# Reading a minibinder's interface with a phage tail assembly chaperone

A phenylalanine on one strand of the target offers its aromatic ring to the binder. The rest of the site takes in neighbouring loops and a helix bearing both greasy and charged side chains. The target is phage tail assembly chaperone protein, E, or 41 or 14, possibly just one domain of it, and the design is a helical minibinder of 91 residues.

Target sequence: MFKINQAPTFTRDVSIQIPDGEGFTEAELKTTFRAMPISEADGFDLSTGSGTLDFLKAVVVSFDNLVDDDDNPVPSTPEQISQELDKAYIRLGLVSGYFKGLHKGTLGN

Starting binder: QLNPGTIFLIAYLTLLDALKNEDSPEAKEAYRKLKRILIEIGGKGHVSYETYFKEDPEAQEVLREAENAIDPDDPDAVEAIRIIKKALKSQ

Every structure and every change in binding described here is a prediction, and none is a measurement. Each mutant is compared with the parent, meaning the best design so far. Edited residues always belong to the binder, and the partners they touch belong to the target.

## The helical face and its flanking loops

Problem: The binder's Leu13, in helix 1, rests on the target's Val95 and Ser96, while Ile39, in helix 2, nestles among Phe24, Tyr89 and Leu92. What follows from Leu13→Glu together with Ile39→Val?

Solution: The mutant is predicted to bind much more weakly. Glu13 hydrogen-bonds to Ser96 but leaves Val95, and the shorter Val39 no longer reaches Phe24. Both edits give up hydrophobic contact, so either could be responsible.

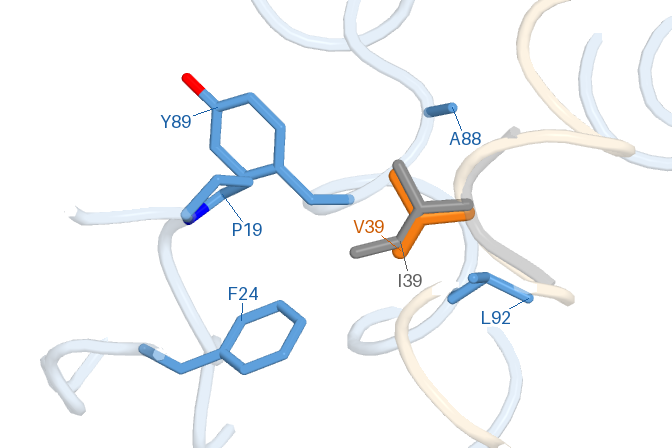
Ile39→Val, with the old side chain in gray, the new one in orange, and target residues including Phe24, Tyr89 and Leu92 in blue. The close-ups each come from a single predicted structure, whose polar contacts are dashed; the text goes by what most predictions agree on, which may be fewer bonds.

Problem: Gly45, in the loop after helix 2, hydrogen-bonds through its backbone to the target's Gly49 and Ser50. How does Gly45→Ser fare?

Solution: It scores far below the parent. Ser45 stays bonded to Ser50 but loses Gly49, although the binder's Ser48 gains contact with the target's Ser47. Glycine probably allows a close approach or a backbone shape that a side chain hinders.

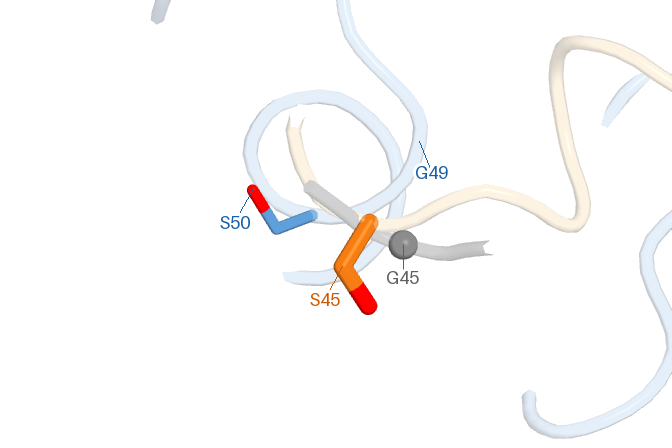
Gly45→Ser beside the target's Gly49 and Ser50.

Problem: Leu2, in the opening loop, leans on the target's Ile38, and Leu13 on Val95 and Ser96. What if Leu2→Phe is paired with Leu13→Ala?

Solution: The modelled interaction gets much weaker. Phe2 keeps Ile38 and adds Phe99, the binder's Leu9 meets Val95, and its Lys35 hydrogen-bonds to Gln17. Ala13, however, falls short of Val95. The resulting gap may outweigh those gains, though the two edits are not separated.

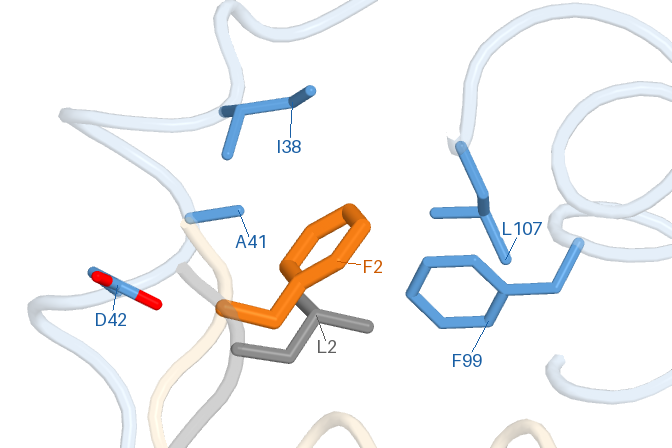
Leu2→Phe with the target's Ile38, Phe99 and nearby residues.

## Along the target's strands and loops

Problem: Arg32 and Arg36, in helix 2, both lie against the target's Phe24. Arg32 also hydrogen-bonds to the backbone of Glu22, and Arg36 to that of Gly21 and Gly23. What do Arg32→Asn and Arg36→Lys do?

Solution: The mutant underperforms in silico. Asn32 only grazes Phe24, while Lys36 stays on the ring and shifts its hydrogen bond to the Glu22 backbone. The binder's Lys35 gains a bond to Gln17. Arginine's broad tip can bridge backbone carbonyls, and losing that bridge at position 36 is one plausible cost.

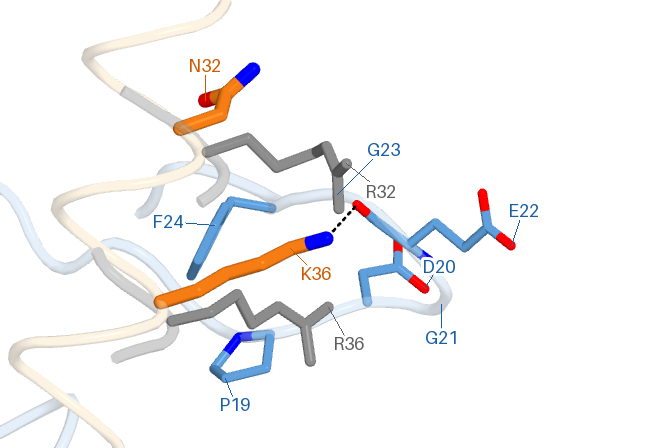
Arg32→Asn and Arg36→Lys along the target's Pro19 to Phe24.

Problem: The binder's loop residue Val47 just brushes the target's Ser47, Thr48 and Gly49. What does the extra carbon of Val47→Ile bring?

Solution: This mutant is expected to be a weaker binder. Ile47 still skims Ser47 and Thr48 but not Gly49, and the binder's Ser48 settles against the target's Ser47. These small shifts do not explain the result.

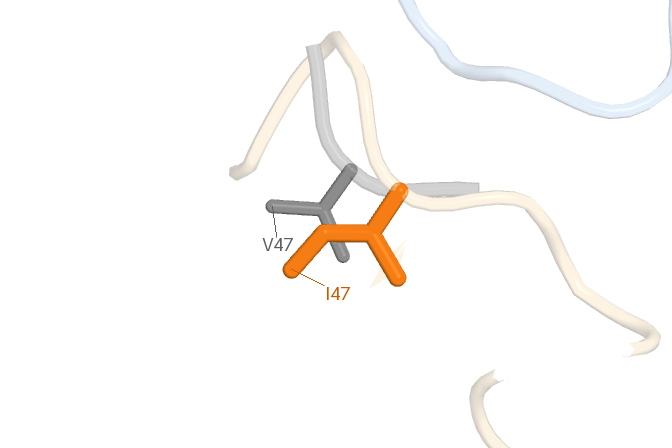
Val47→Ile, with no target residue near enough to be drawn.

Problem: Arg36 lies on the target's Phe24 and bonds to Gly21 and Gly23, while Gly45 bonds to Gly49 and Ser50. Where do Arg36→His and Gly45→Asn leave the design?

Solution: It scores far below the parent. His36 keeps Phe24 but bonds to the Glu22 backbone instead. Asn45 presses on Ser50, keeping a bond to it, but loses the backbone-to-backbone pairing with the target loop. The binder's Tyr49 slips off Thr48, and its Ser48 gains Ser47. Since serine alone at position 45 is so costly, asparagine is a likely contributor.

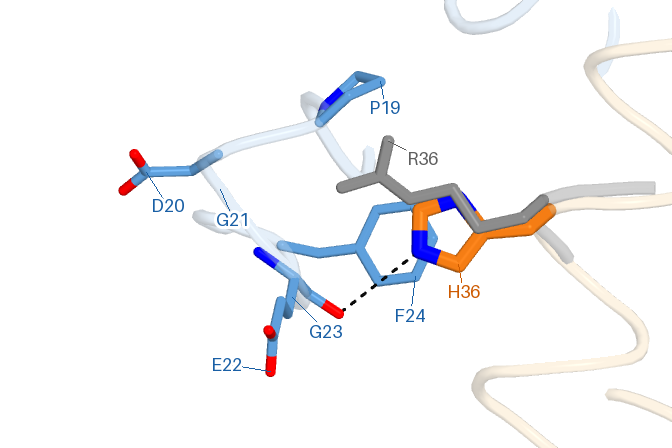
Arg36→His near the target's Gly21, Glu22, Gly23 and Phe24.

Problem: In helix 2, Tyr31 has only glancing contact with the target's Gln17 and Phe24, as does Gly43 with Ala88 and Arg91. What comes of Tyr31→Phe with Gly43→Asp?

Solution: The mutant is predicted to bind more tightly and becomes the parent. Phe31 now rests against Gln17 and Phe24, while Asp43 remains at the fringe of Ala88 and Arg91. Dropping the hydroxyl may let the ring sit closer, and aspartate may feel Arg91's positive charge, but neither edit can be credited alone.

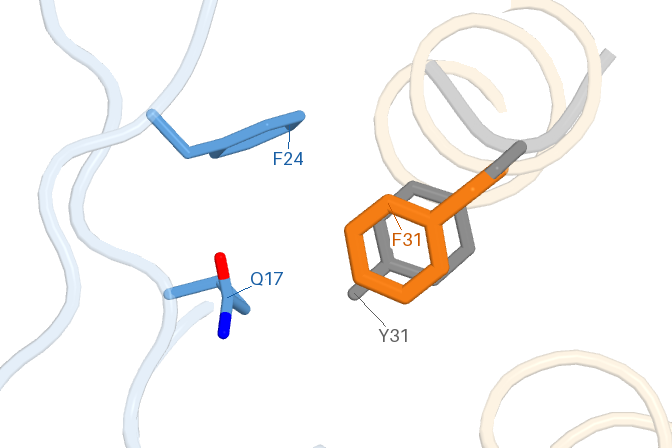
Tyr31→Phe beside the target's Gln17 and Phe24.

Problem: In this parent, Arg32 forms a salt bridge with the target's Glu22, bonds to its backbone, and lies on Gly23 and Phe24. What does reversing the charge with Arg32→Glu do?

Solution: The mutant scores about level with the parent and is not adopted. Glu32 retains only Phe24, and the binder's Lys35 gains a hydrogen bond to Gln17. The links to Glu22 may be worth little, as is common where water competes for polar groups.

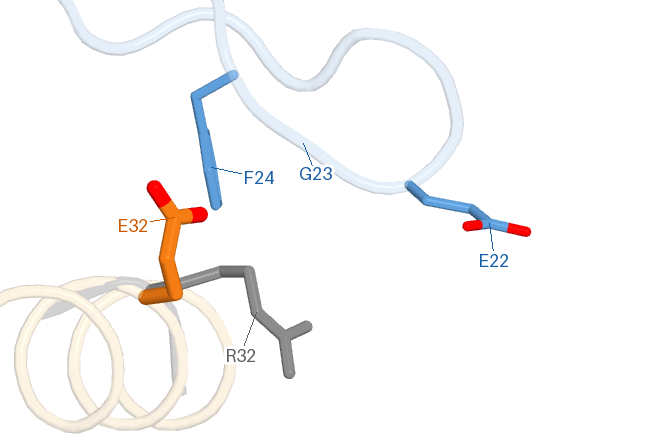
Arg32→Glu with the target's Glu22, Gly23 and Phe24.

## Along helix 1

Problem: Leu13 now touches Leu92, Val95 and Ser96 on the target helix. How does an aromatic ring do here, with Leu13→Phe?

Solution: The modelled interaction gets much weaker. Phe13 touches the same residues, while the binder's Leu2 loses a contact it has with Phe99 in this parent. The larger ring may wedge the two proteins apart.

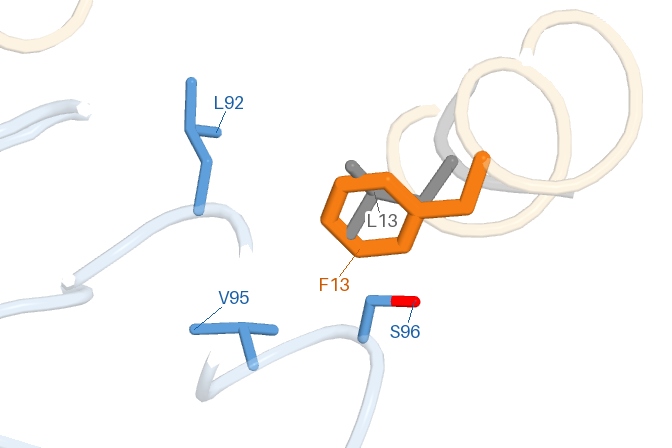
Leu13→Phe facing the target's Leu92, Val95 and Ser96.

Problem: Against that same patch of Leu92, Val95 and Ser96, Leu13→Ile changes shape without changing size. What happens?

Solution: The mutant is predicted to bind more weakly. Ile13 keeps Val95 and Ser96 but misses Leu92, and the binder's Leu2 again leaves Phe99. Branching next to the backbone seems to suit this patch less well than leucine's branching farther out.

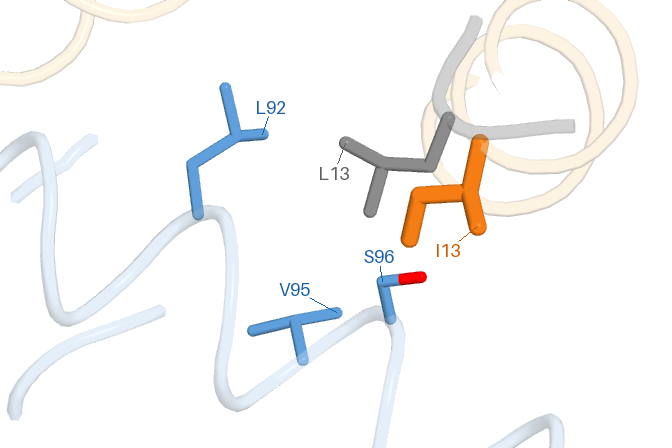
Leu13→Ile facing the target's Leu92, Val95 and Ser96.

Problem: Asn21, farther along helix 1, makes no lasting contact with the target. What is the effect of Asn21→Lys?

Solution: It outperforms the parent in silico and is carried forward. Lys21 has no lasting partner either, so contacts do not account for the gain. Lysine's greater preference for helices, or its charge acting at a distance, might help.

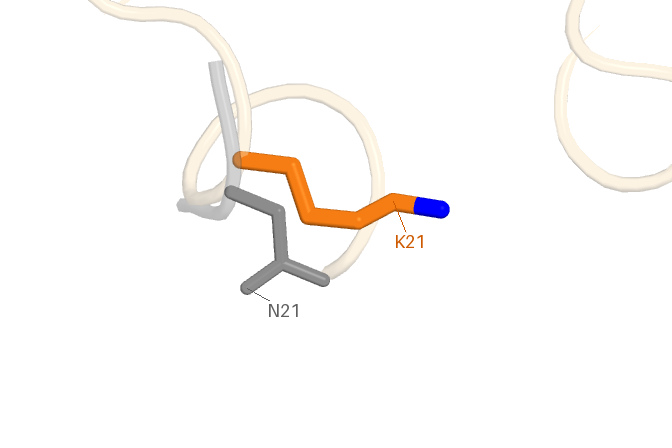
Asn21→Lys, with no target residue close enough to show.

## The N-terminus and the two helices

Problem: Gln1 lightly touches the target's Ile38 and Asp42, and the binder's Gly42 hydrogen-bonds through its backbone to Arg91. What do Gln1→Ile and Gly42→Arg produce?

Solution: The mutant is expected to be a far weaker binder. It cannot be placed reliably on the target, so its contacts are unknown. A long arginine may not fit where glycine lets helix 2 approach closely, but that is a guess, and Ile1 may contribute.

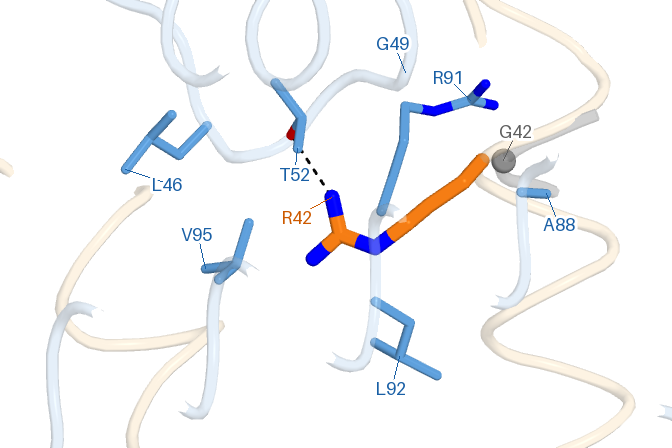
Gly42→Arg amid target residues including Leu46, Arg91, Leu92 and Val95.

Problem: Thr6, in helix 1, sits against the target's Leu46 and Phe99. How does Thr6→Asn compare?

Solution: It scores below the parent. Asn6 holds on to Leu46 but not Phe99. Threonine's methyl group probably suits these greasy neighbours better than a polar amide does.

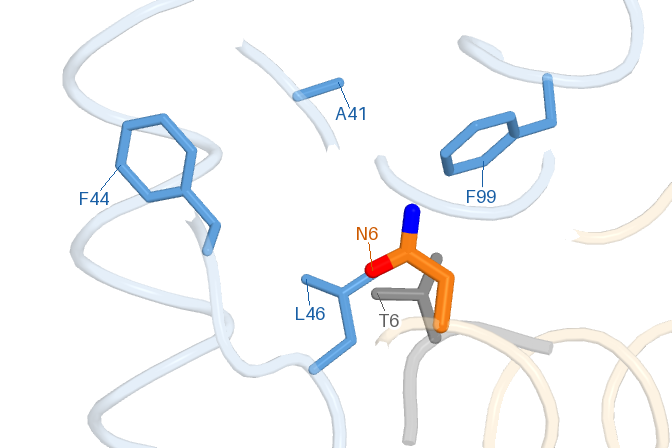
Thr6→Asn with the target's Ala41, Phe44, Leu46 and Phe99.

Problem: Gln1 skims the target's Ile38 and Asp42, and Ile39 sits among Phe24, Tyr89 and Leu92. What if both turn aromatic, through Gln1→Phe and Ile39→Trp?

Solution: The mutant underperforms in silico by a wide margin. Phe1 reaches Ala41, Phe55 and Phe99 and bonds through its backbone to Asp42. Trp39 keeps Tyr89 but exchanges Phe24 and Leu92 for Pro19 and Ala88. The binder's Lys20 gains a bond to Ser15, while its Thr6 loses Phe99. Tryptophan may be too large for its pocket, or Phe1 may displace Thr6. Added contacts need not mean a better fit.

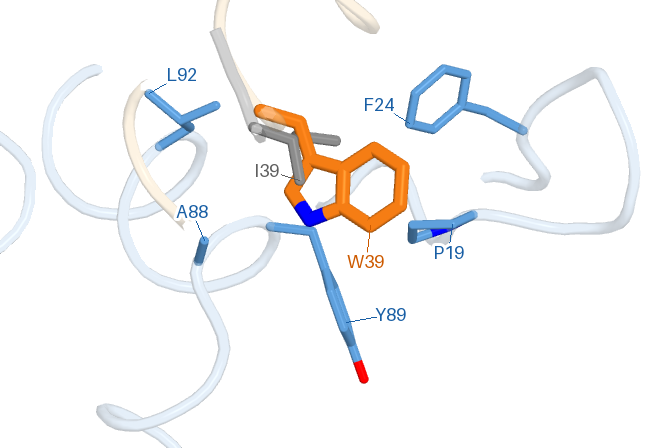
Ile39→Trp among the target's Pro19, Phe24, Ala88, Tyr89 and Leu92.

Problem: In this parent, Asn3 only grazes the target's Asp42, Phe44 and Asp45, while Lys35 lies across Gln17 and Phe24. What results from Asn3→Ser with Lys35→Leu?

Solution: The modelled interaction gets stronger, and both edits pass into the parent. Ser3 hydrogen-bonds to Asp45 and Leu35 keeps lysine's partners, although the binder's Thr6 loses Phe99. The new bond, a greasier neighbour for Phe24, or both could explain the gain.

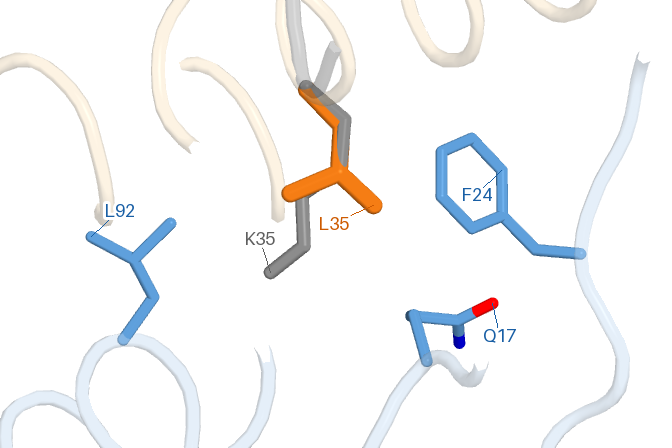
Lys35→Leu beside the target's Gln17, Phe24 and Leu92.

Problem: Ile10, in helix 1, contacts the target's Phe99 and Leu107, and Ile39 still meets Phe24, Tyr89 and Leu92. How do Ile10→Leu and Ile39→Glu fare?

Solution: The mutant is predicted to bind more weakly. Leu10 keeps only Phe99, and the binder's Thr6 loses a hydrogen bond to the Leu46 backbone. Glu39 retains isoleucine's neighbours, but placing a charge among them is probably costly. Either edit may be to blame.

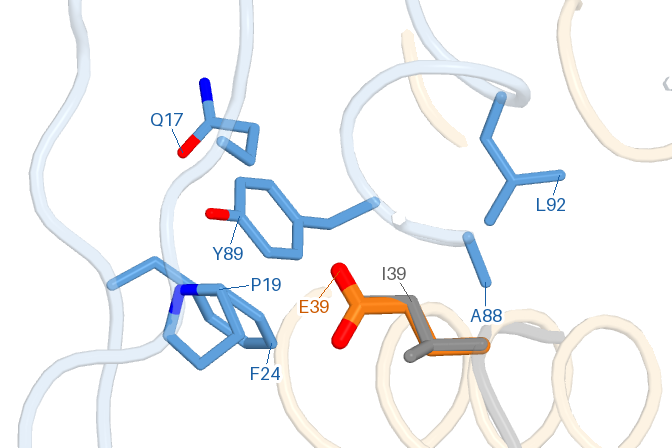
Ile39→Glu with target residues including Phe24, Tyr89 and Leu92.

## What this target wants

The best design carries Asn3→Ser, Asn21→Lys, Tyr31→Phe, Lys35→Leu and Gly43→Asp, and is predicted to bind far more tightly than the starting binder, with a confidently modelled interface.

Final binder: QLSPGTIFLIAYLTLLDALKKEDSPEAKEAFRKLLRILIEIGDKGHVSYETYFKEDPEAQEVLREAENAIDPDDPDAVEAIRIIKKALKSQ

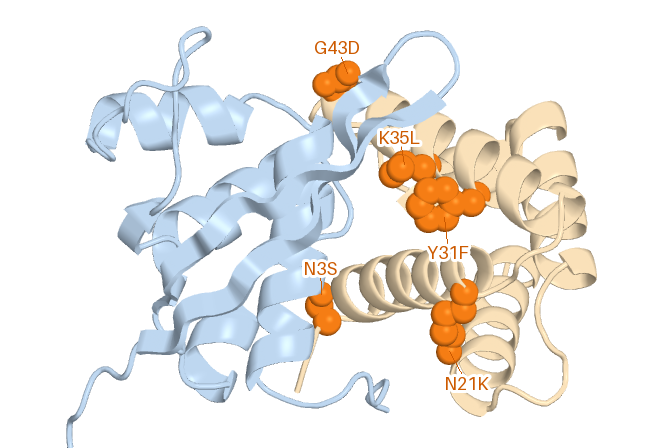
The whole final complex, with the target in pale blue, the binder in pale orange, and side chains that differ from the start as orange spheres.

The predictions favor closely fitted aliphatic side chains at the centre: leucine at binder position 13, against the target's Leu92, Val95 and Ser96, and isoleucine at 39, among Phe24, Tyr89 and Leu92. The evidence for position 39 comes only from paired edits. Around them, the favored design puts hydrophobic Phe31 and Leu35 on the target's strands, Thr6 on Leu46, and Ile10 on Phe99 and Leu107.

For polar contacts, the predictions favor glycine at binder position 45, and probably at 42, where the backbone does the bonding. The best design also has Ser3 bonded to the target's Asp45 and Arg36 to the Gly21 backbone, with Lys21 helping from outside the interface. Its salt bridges from Asp17 to Lys100 and from Lys20 to Glu26, and its Tyr49 backbone pairing with Ser47, are present but untested. Position 32 tolerates a reversed charge.

The predictions argue against a side chain at binder position 45, a ring or an early branch at 13, asparagine at 6 and isoleucine at 47. Less certainly, they argue against bulk at 42, against shrinking or charging position 13, and against changing the size or charge of position 39.